Q: The target is a DUF2508 domain-containing protein from Eubacteriales, with this sequence: MDKRVILDLLMQSAERNRTEYSEDDLELLSAIKDAITEMEVARSLFNSVSDPQLIELAIHAEDVAKTRYNYLITMAKKRELKRIN

The starting minibinder is: LSPKELESIENKEKAKKEKKNWEELFDKIEAFDLSPKIRAKVQDARKRIKDILDKAINAKSLSNEELRSTLRQIAIPLMDLMEFFVMDDDND

Every structure and outcome here comes from prediction, not from experiment.

Could Met82→Asp cost the binder some of its grip on the target?

A: Yes, the predicted grip loosens. Met82, in the binder's third helix, rests against the target's Leu7, Leu10 and Met11 and has a backbone hydrogen bond to its Tyr69. The aspartate design cannot be placed reliably, so its contacts are unknown, but a short, charged side chain probably suits this greasy patch poorly. The starting design remains the parent.

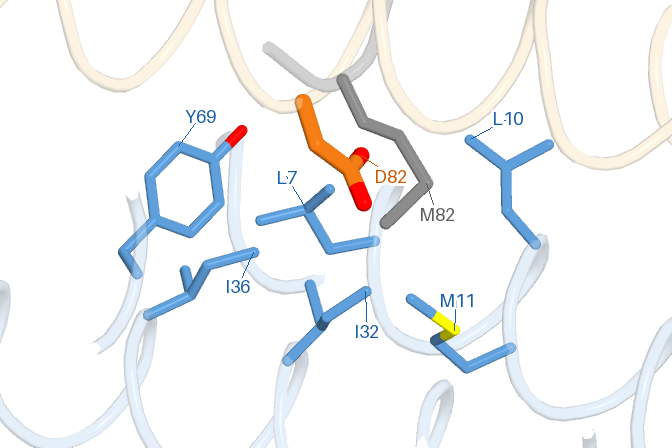
Met82→Asp, with the old side chain in gray, the new one in orange, and target residues including Leu7, Leu10, Met11 and Tyr69 in blue. Only one of the repeated predictions is pictured each time, with dashes for its possible hydrogen bonds; only those that persist from model to model count as bonds in the text.

Q: Does Asp80→Glu bring about stronger binding than the parent's?

A: Yes, much stronger binding is predicted. Both acids form a salt bridge from the third helix to the target's Lys77, but the longer glutamate also reaches its Ile73. The whole binder shifts: its Ser69 gains a hydrogen bond to target Glu80, its Arg72 meets target Tyr21 and Asp25, and some packing on target Glu80, Leu81 and Ile84 is lost. The gain may owe as much to this reseating as to the added carbon. This design becomes the parent.

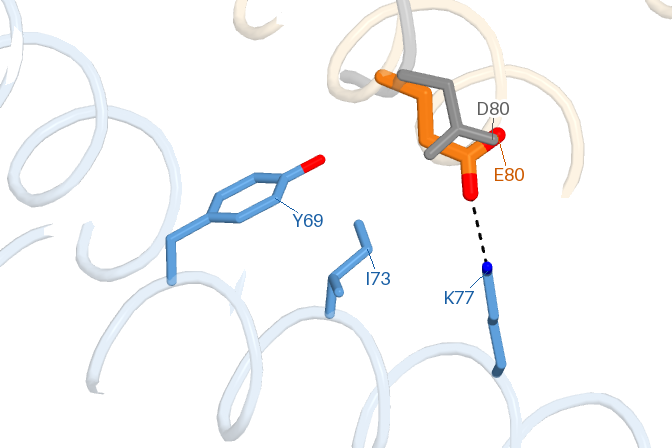
Asp80→Glu beside target Tyr69, Ile73 and Lys77, with the old binder laid onto the new pose.

Q: After Leu25→Tyr, does binding go down?

A: Yes, predicted binding drops sharply. Leu25, in the binder's first helix, lies against the target's Leu9. Tyrosine meets target Ser13 instead, and binder Asn21 loses touch with target Arg16. The large ring seems to fit badly where two leucines made a simple hydrophobic pair. Leucine stays.

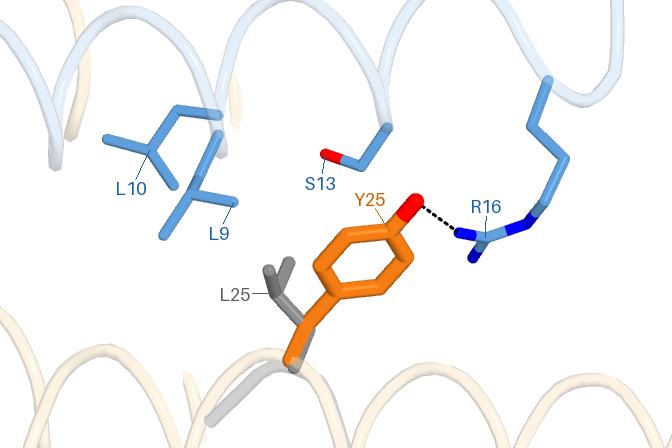
Leu25→Tyr with target Leu9, Leu10, Ser13 and Arg16.

Q: Could Glu83→Val loosen the binder's hold?

A: Yes, the modelled hold loosens. In the parent's pose, this third-helix glutamate sits against the target's Ile36, Met39 and Tyr69, and valine touches the same three. Contacts elsewhere are both gained and lost, leaving no clear explanation. One possibility is that valine, which branches close to the backbone, sits awkwardly in the helix. The parent is unchanged.

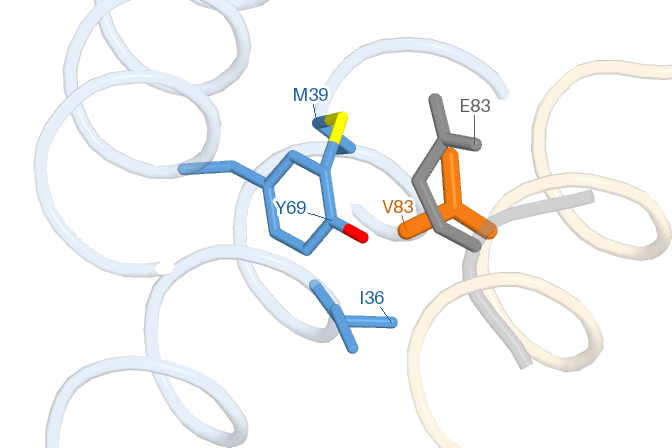
Glu83→Val with target Ile36, Met39 and Tyr69.

Q: Does Leu71→Val give stronger binding than the parent's?

A: No, computed binding weakens. Leu71, in the binder's third helix, contacts the target's Asn17 and Glu20 and has a backbone hydrogen bond to its Tyr21. Valine touches all three but lacks that bond. The links from binder Asn21 to target Arg16 and from binder Ser69 to target Glu80 also disappear. The shorter, branched side chain may seat the helix less well, and leucine is retained.

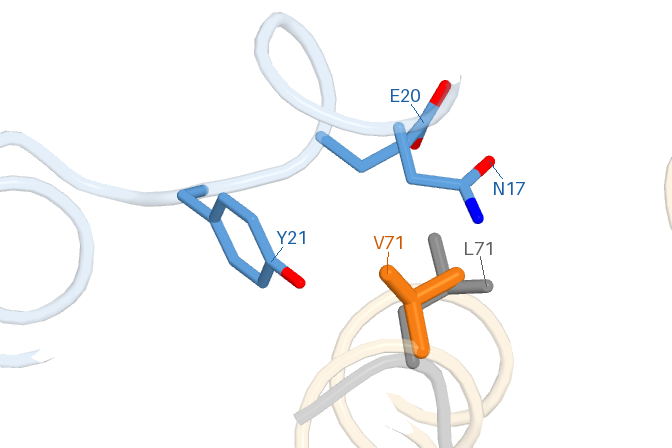
Leu71→Val with target Asn17, Glu20 and Tyr21.

Q: After Trp22→Phe, does binding to the target fall?

A: No, it is predicted to rise instead. The first-helix tryptophan leans on the target's Ser13, whereas phenylalanine only grazes that residue and target Arg16. Binder Leu78 now reaches target Ser13, while binder Val86 loses target Ile36. The smaller ring may let its neighbours settle closer, though the contacts alone do not establish that. This design is the new parent.

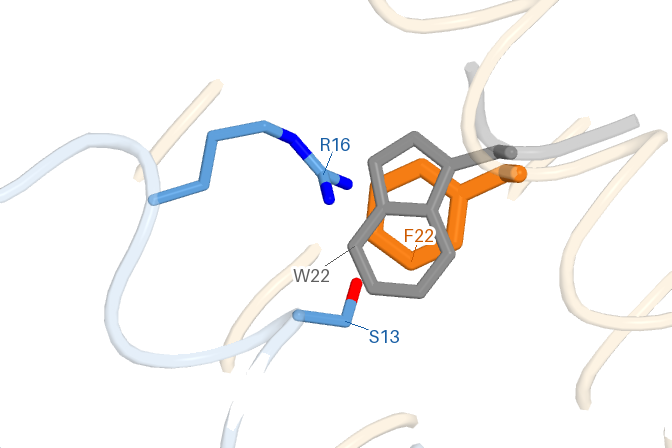
Trp22→Phe with target Ser13 and Arg16.

Q: Could Arg72→Phe cost the binder some grip?

A: No, the predicted grip tightens. This third-helix arginine forms salt bridges with the target's Asp25 and Glu80, but also lies near the like charge of its Arg83. Phenylalanine spreads across target Asp25, Leu29, Ala76, Arg79 and Glu80. Covering nonpolar surface and removing the repulsion apparently outweigh the loss of both salt bridges and two nearby hydrogen bonds. The substitution is carried into the parent.

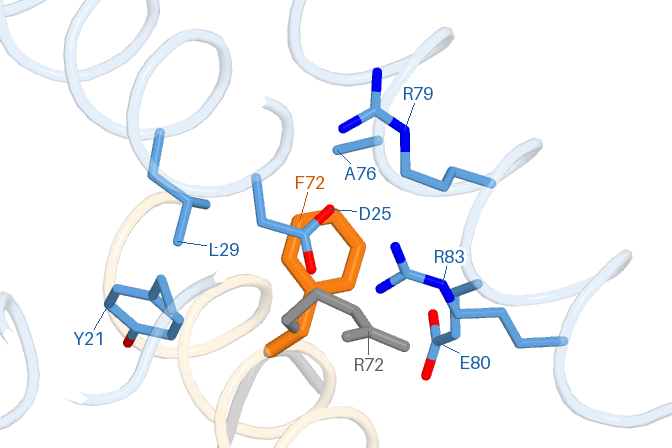
Arg72→Phe with target Asp25, Leu29, Ala76, Arg79, Glu80 and Arg83.

Q: Does Asn21→Met strengthen binding?

A: No, predicted binding roughly matches the parent's. Either side chain reaches from the first helix to the target's Arg16, and methionine finds no additional partner. Extra hydrophobic length seems to offer little beside this charged residue, and asparagine stays.

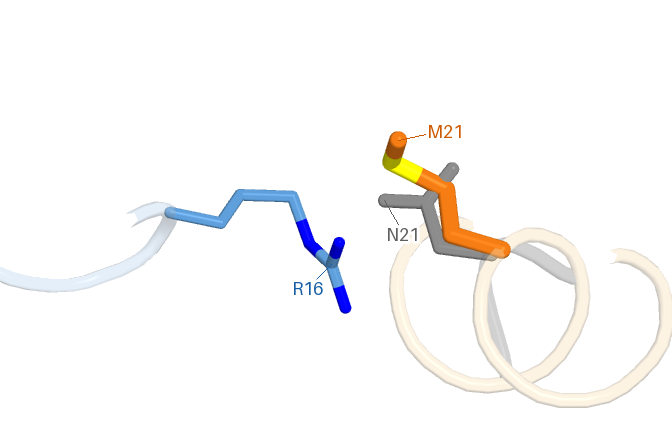
Asn21→Met beside target Arg16.

Q: After Glu83→Ala, does binding go down?

A: No, it stays about level in the prediction. Alanine keeps the target's Ile36 and Tyr69 but no longer reaches its Met39, and binder Met87 trades target Glu62 for Lys66. Neither the charge nor the length of glutamate appears essential, which suggests that valine's trouble here is its shape. The parent keeps glutamate.

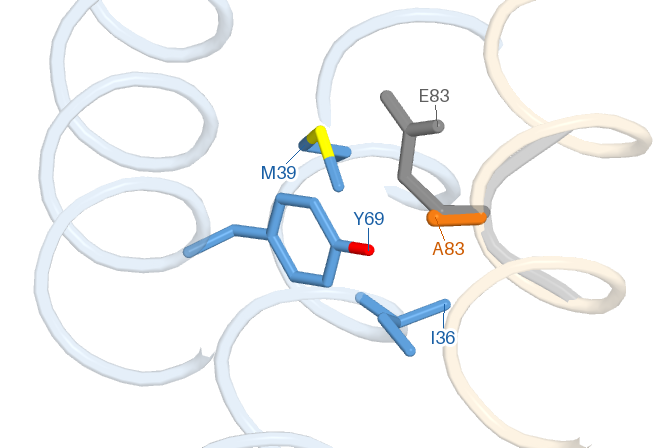
Glu83→Ala with target Ile36, Met39 and Tyr69.

Q: Could Ile76→Leu weaken the grip?

A: No, the modelled grip stays much as before. Both isomers extend from the third helix onto the target's Ala76, Lys77 and Glu80, with a few contacts exchanged elsewhere. They seem to cover this surface about equally well. Isoleucine remains.

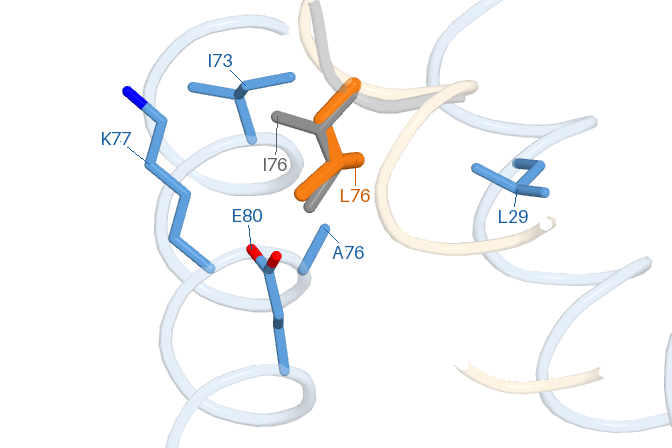
Ile76→Leu with target Ala76, Lys77 and Glu80.

Q: Does Phe72→Tyr bring about stronger binding than the parent's?

A: No, computed binding is about the same. Tyrosine keeps the ring's five target partners and adds a hydrogen bond to the backbone of target Ala76. That bond may only repay the cost of taking the hydroxyl out of water, leaving the ring to do the work. Phenylalanine stays.

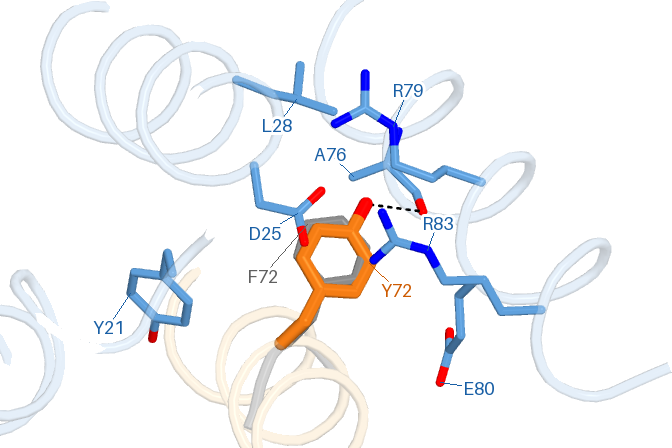
Phe72→Tyr with target Asp25, Ala76, Arg79 and Glu80.

Q: With Phe72→Asp, does binding fall?

A: Yes, predicted binding falls steeply. Aspartate makes a salt bridge with the target's Arg83, but sits close to its negatively charged Asp25 and Glu80 and gives up the ring's contacts with its Leu29, Ala76 and Arg79. Binder Glu80 also loses target Ile73. Repulsion and lost packing probably act together. The parent keeps its ring.

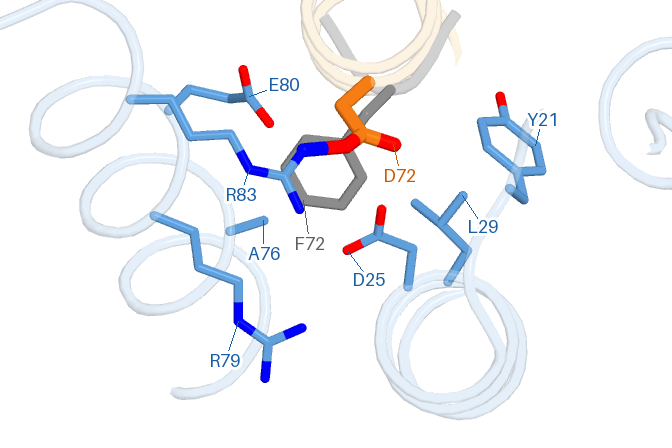
Phe72→Asp with target Asp25, Leu29, Glu80 and Arg83.

Q: Could Met82→Ile cost the binder some of its hold?

A: No, the expected hold is about unchanged. In the parent, methionine nestles among the target's Leu7, Leu10, Met11 and Ile36. Isoleucine keeps all but Leu7, which binder Phe85 picks up. Set beside the aspartate design, this suggests that hydrophobic character matters more here than exact shape. Methionine is retained.

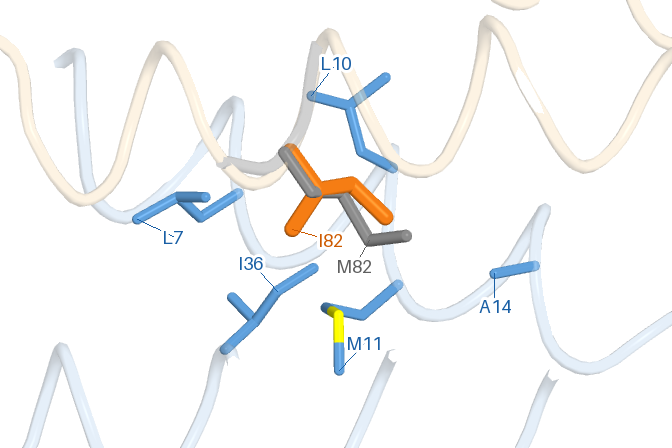
Met82→Ile with target Leu7, Leu10, Met11 and Ile36.

Q: Does Ile76→Val make binding stronger?

A: No, predicted binding is on a par with the parent's. The smaller valine still touches the target's Lys77 but falls short of its Ala76 and Glu80, while binder Leu71 regains its backbone hydrogen bond to target Tyr21. The position appears tolerant of aliphatic side chains of different sizes. The parent stands.

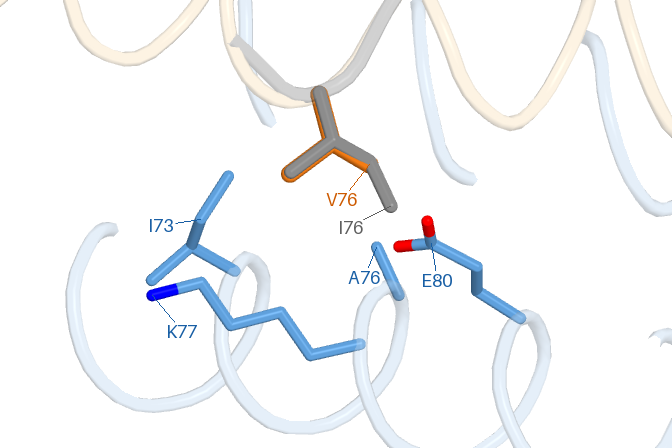
Ile76→Val with target Ile73, Ala76, Lys77 and Glu80.

Q: After Ser69→Trp, does binding decline?

A: No, modelled binding stays roughly level. This third-helix serine only brushes the target's Arg83. Tryptophan lies against target Arg79 and Glu80, but binder Phe72 loses its own contact with that glutamate, so the bulk may merely redistribute the packing. Serine stays.

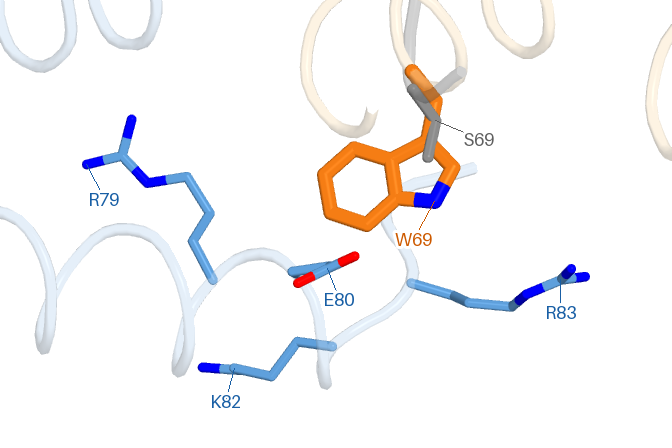
Ser69→Trp with target Arg79, Glu80 and Arg83.

Q: Could Gln73→Arg loosen the grip?

A: No, the predicted grip is much the same. Glutamine, in the third helix, rests on the target's Glu80. Arginine keeps that contact and adds a salt bridge, and binder Phe72 gains target Leu28. Competition from water often makes surface charge pairs worth little, which may apply here. The substitution is not carried forward.

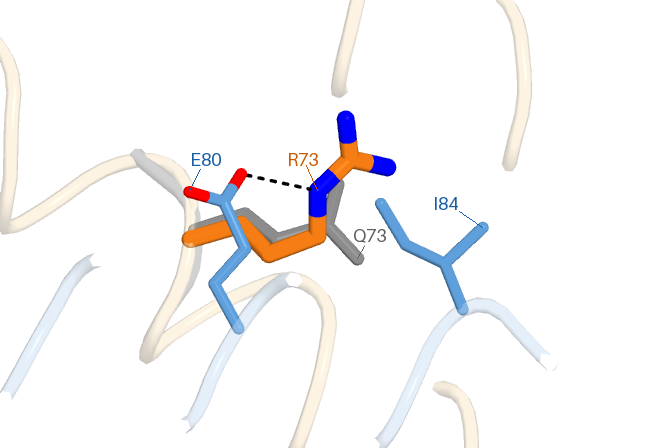
Gln73→Arg with target Glu80 and Ile84.

Q: Which design ranks best overall?

A: The one combining Asp80→Glu, Trp22→Phe and Arg72→Phe. It has a confidently modelled interface and is predicted to bind far better than the start. Its sequence is: LSPKELESIENKEKAKKEKKNFEELFDKIEAFDLSPKIRAKVQDARKRIKDILDKAINAKSLSNEELRSTLFQIAIPLMELMEFFVMDDDND

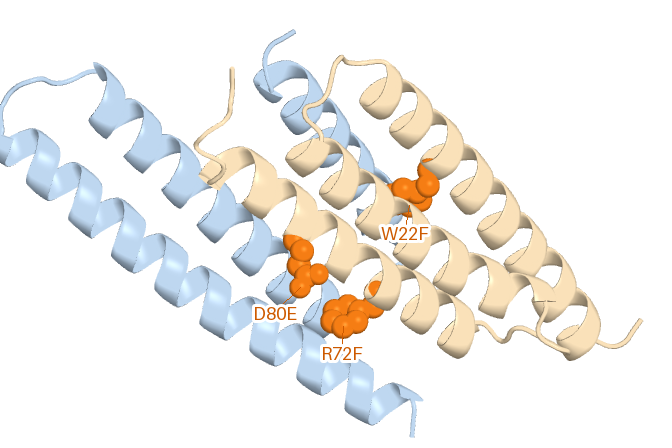
The whole final complex, with the target in pale blue, the binder in pale orange, and binder Phe22, Phe72 and Glu80 as orange spheres.

Q: What does this target want from a binder?

A: The predictions favor a largely hydrophobic face on the binder's third helix. Its Leu78, Met79, Met82, Phe85 and Val86 cover the target's Leu7, Leu10, Met11, Leu29 and Ile36, while Leu25 and Ile29 from the binder's first helix meet target Ile6, Leu9 and Leu10. Binder position 82 does well with methionine or isoleucine, and position 72 with phenylalanine or tyrosine. Glutamate is favored over aspartate at binder position 80, where it reaches both Ile73 and Lys77 of the target, and phenylalanine is favored over tryptophan at 22.

The predictions argue against aspartate at binder position 82, in a hydrophobic patch, or at 72, close to two target acids. They also disfavor tyrosine in place of leucine at 25, and valine in place of leucine at 71 or of glutamate at 83. Binder positions 21, 69, 73 and 76 tolerate the substitutions tried, and an added hydrogen bond or salt bridge does not by itself ensure stronger predicted binding.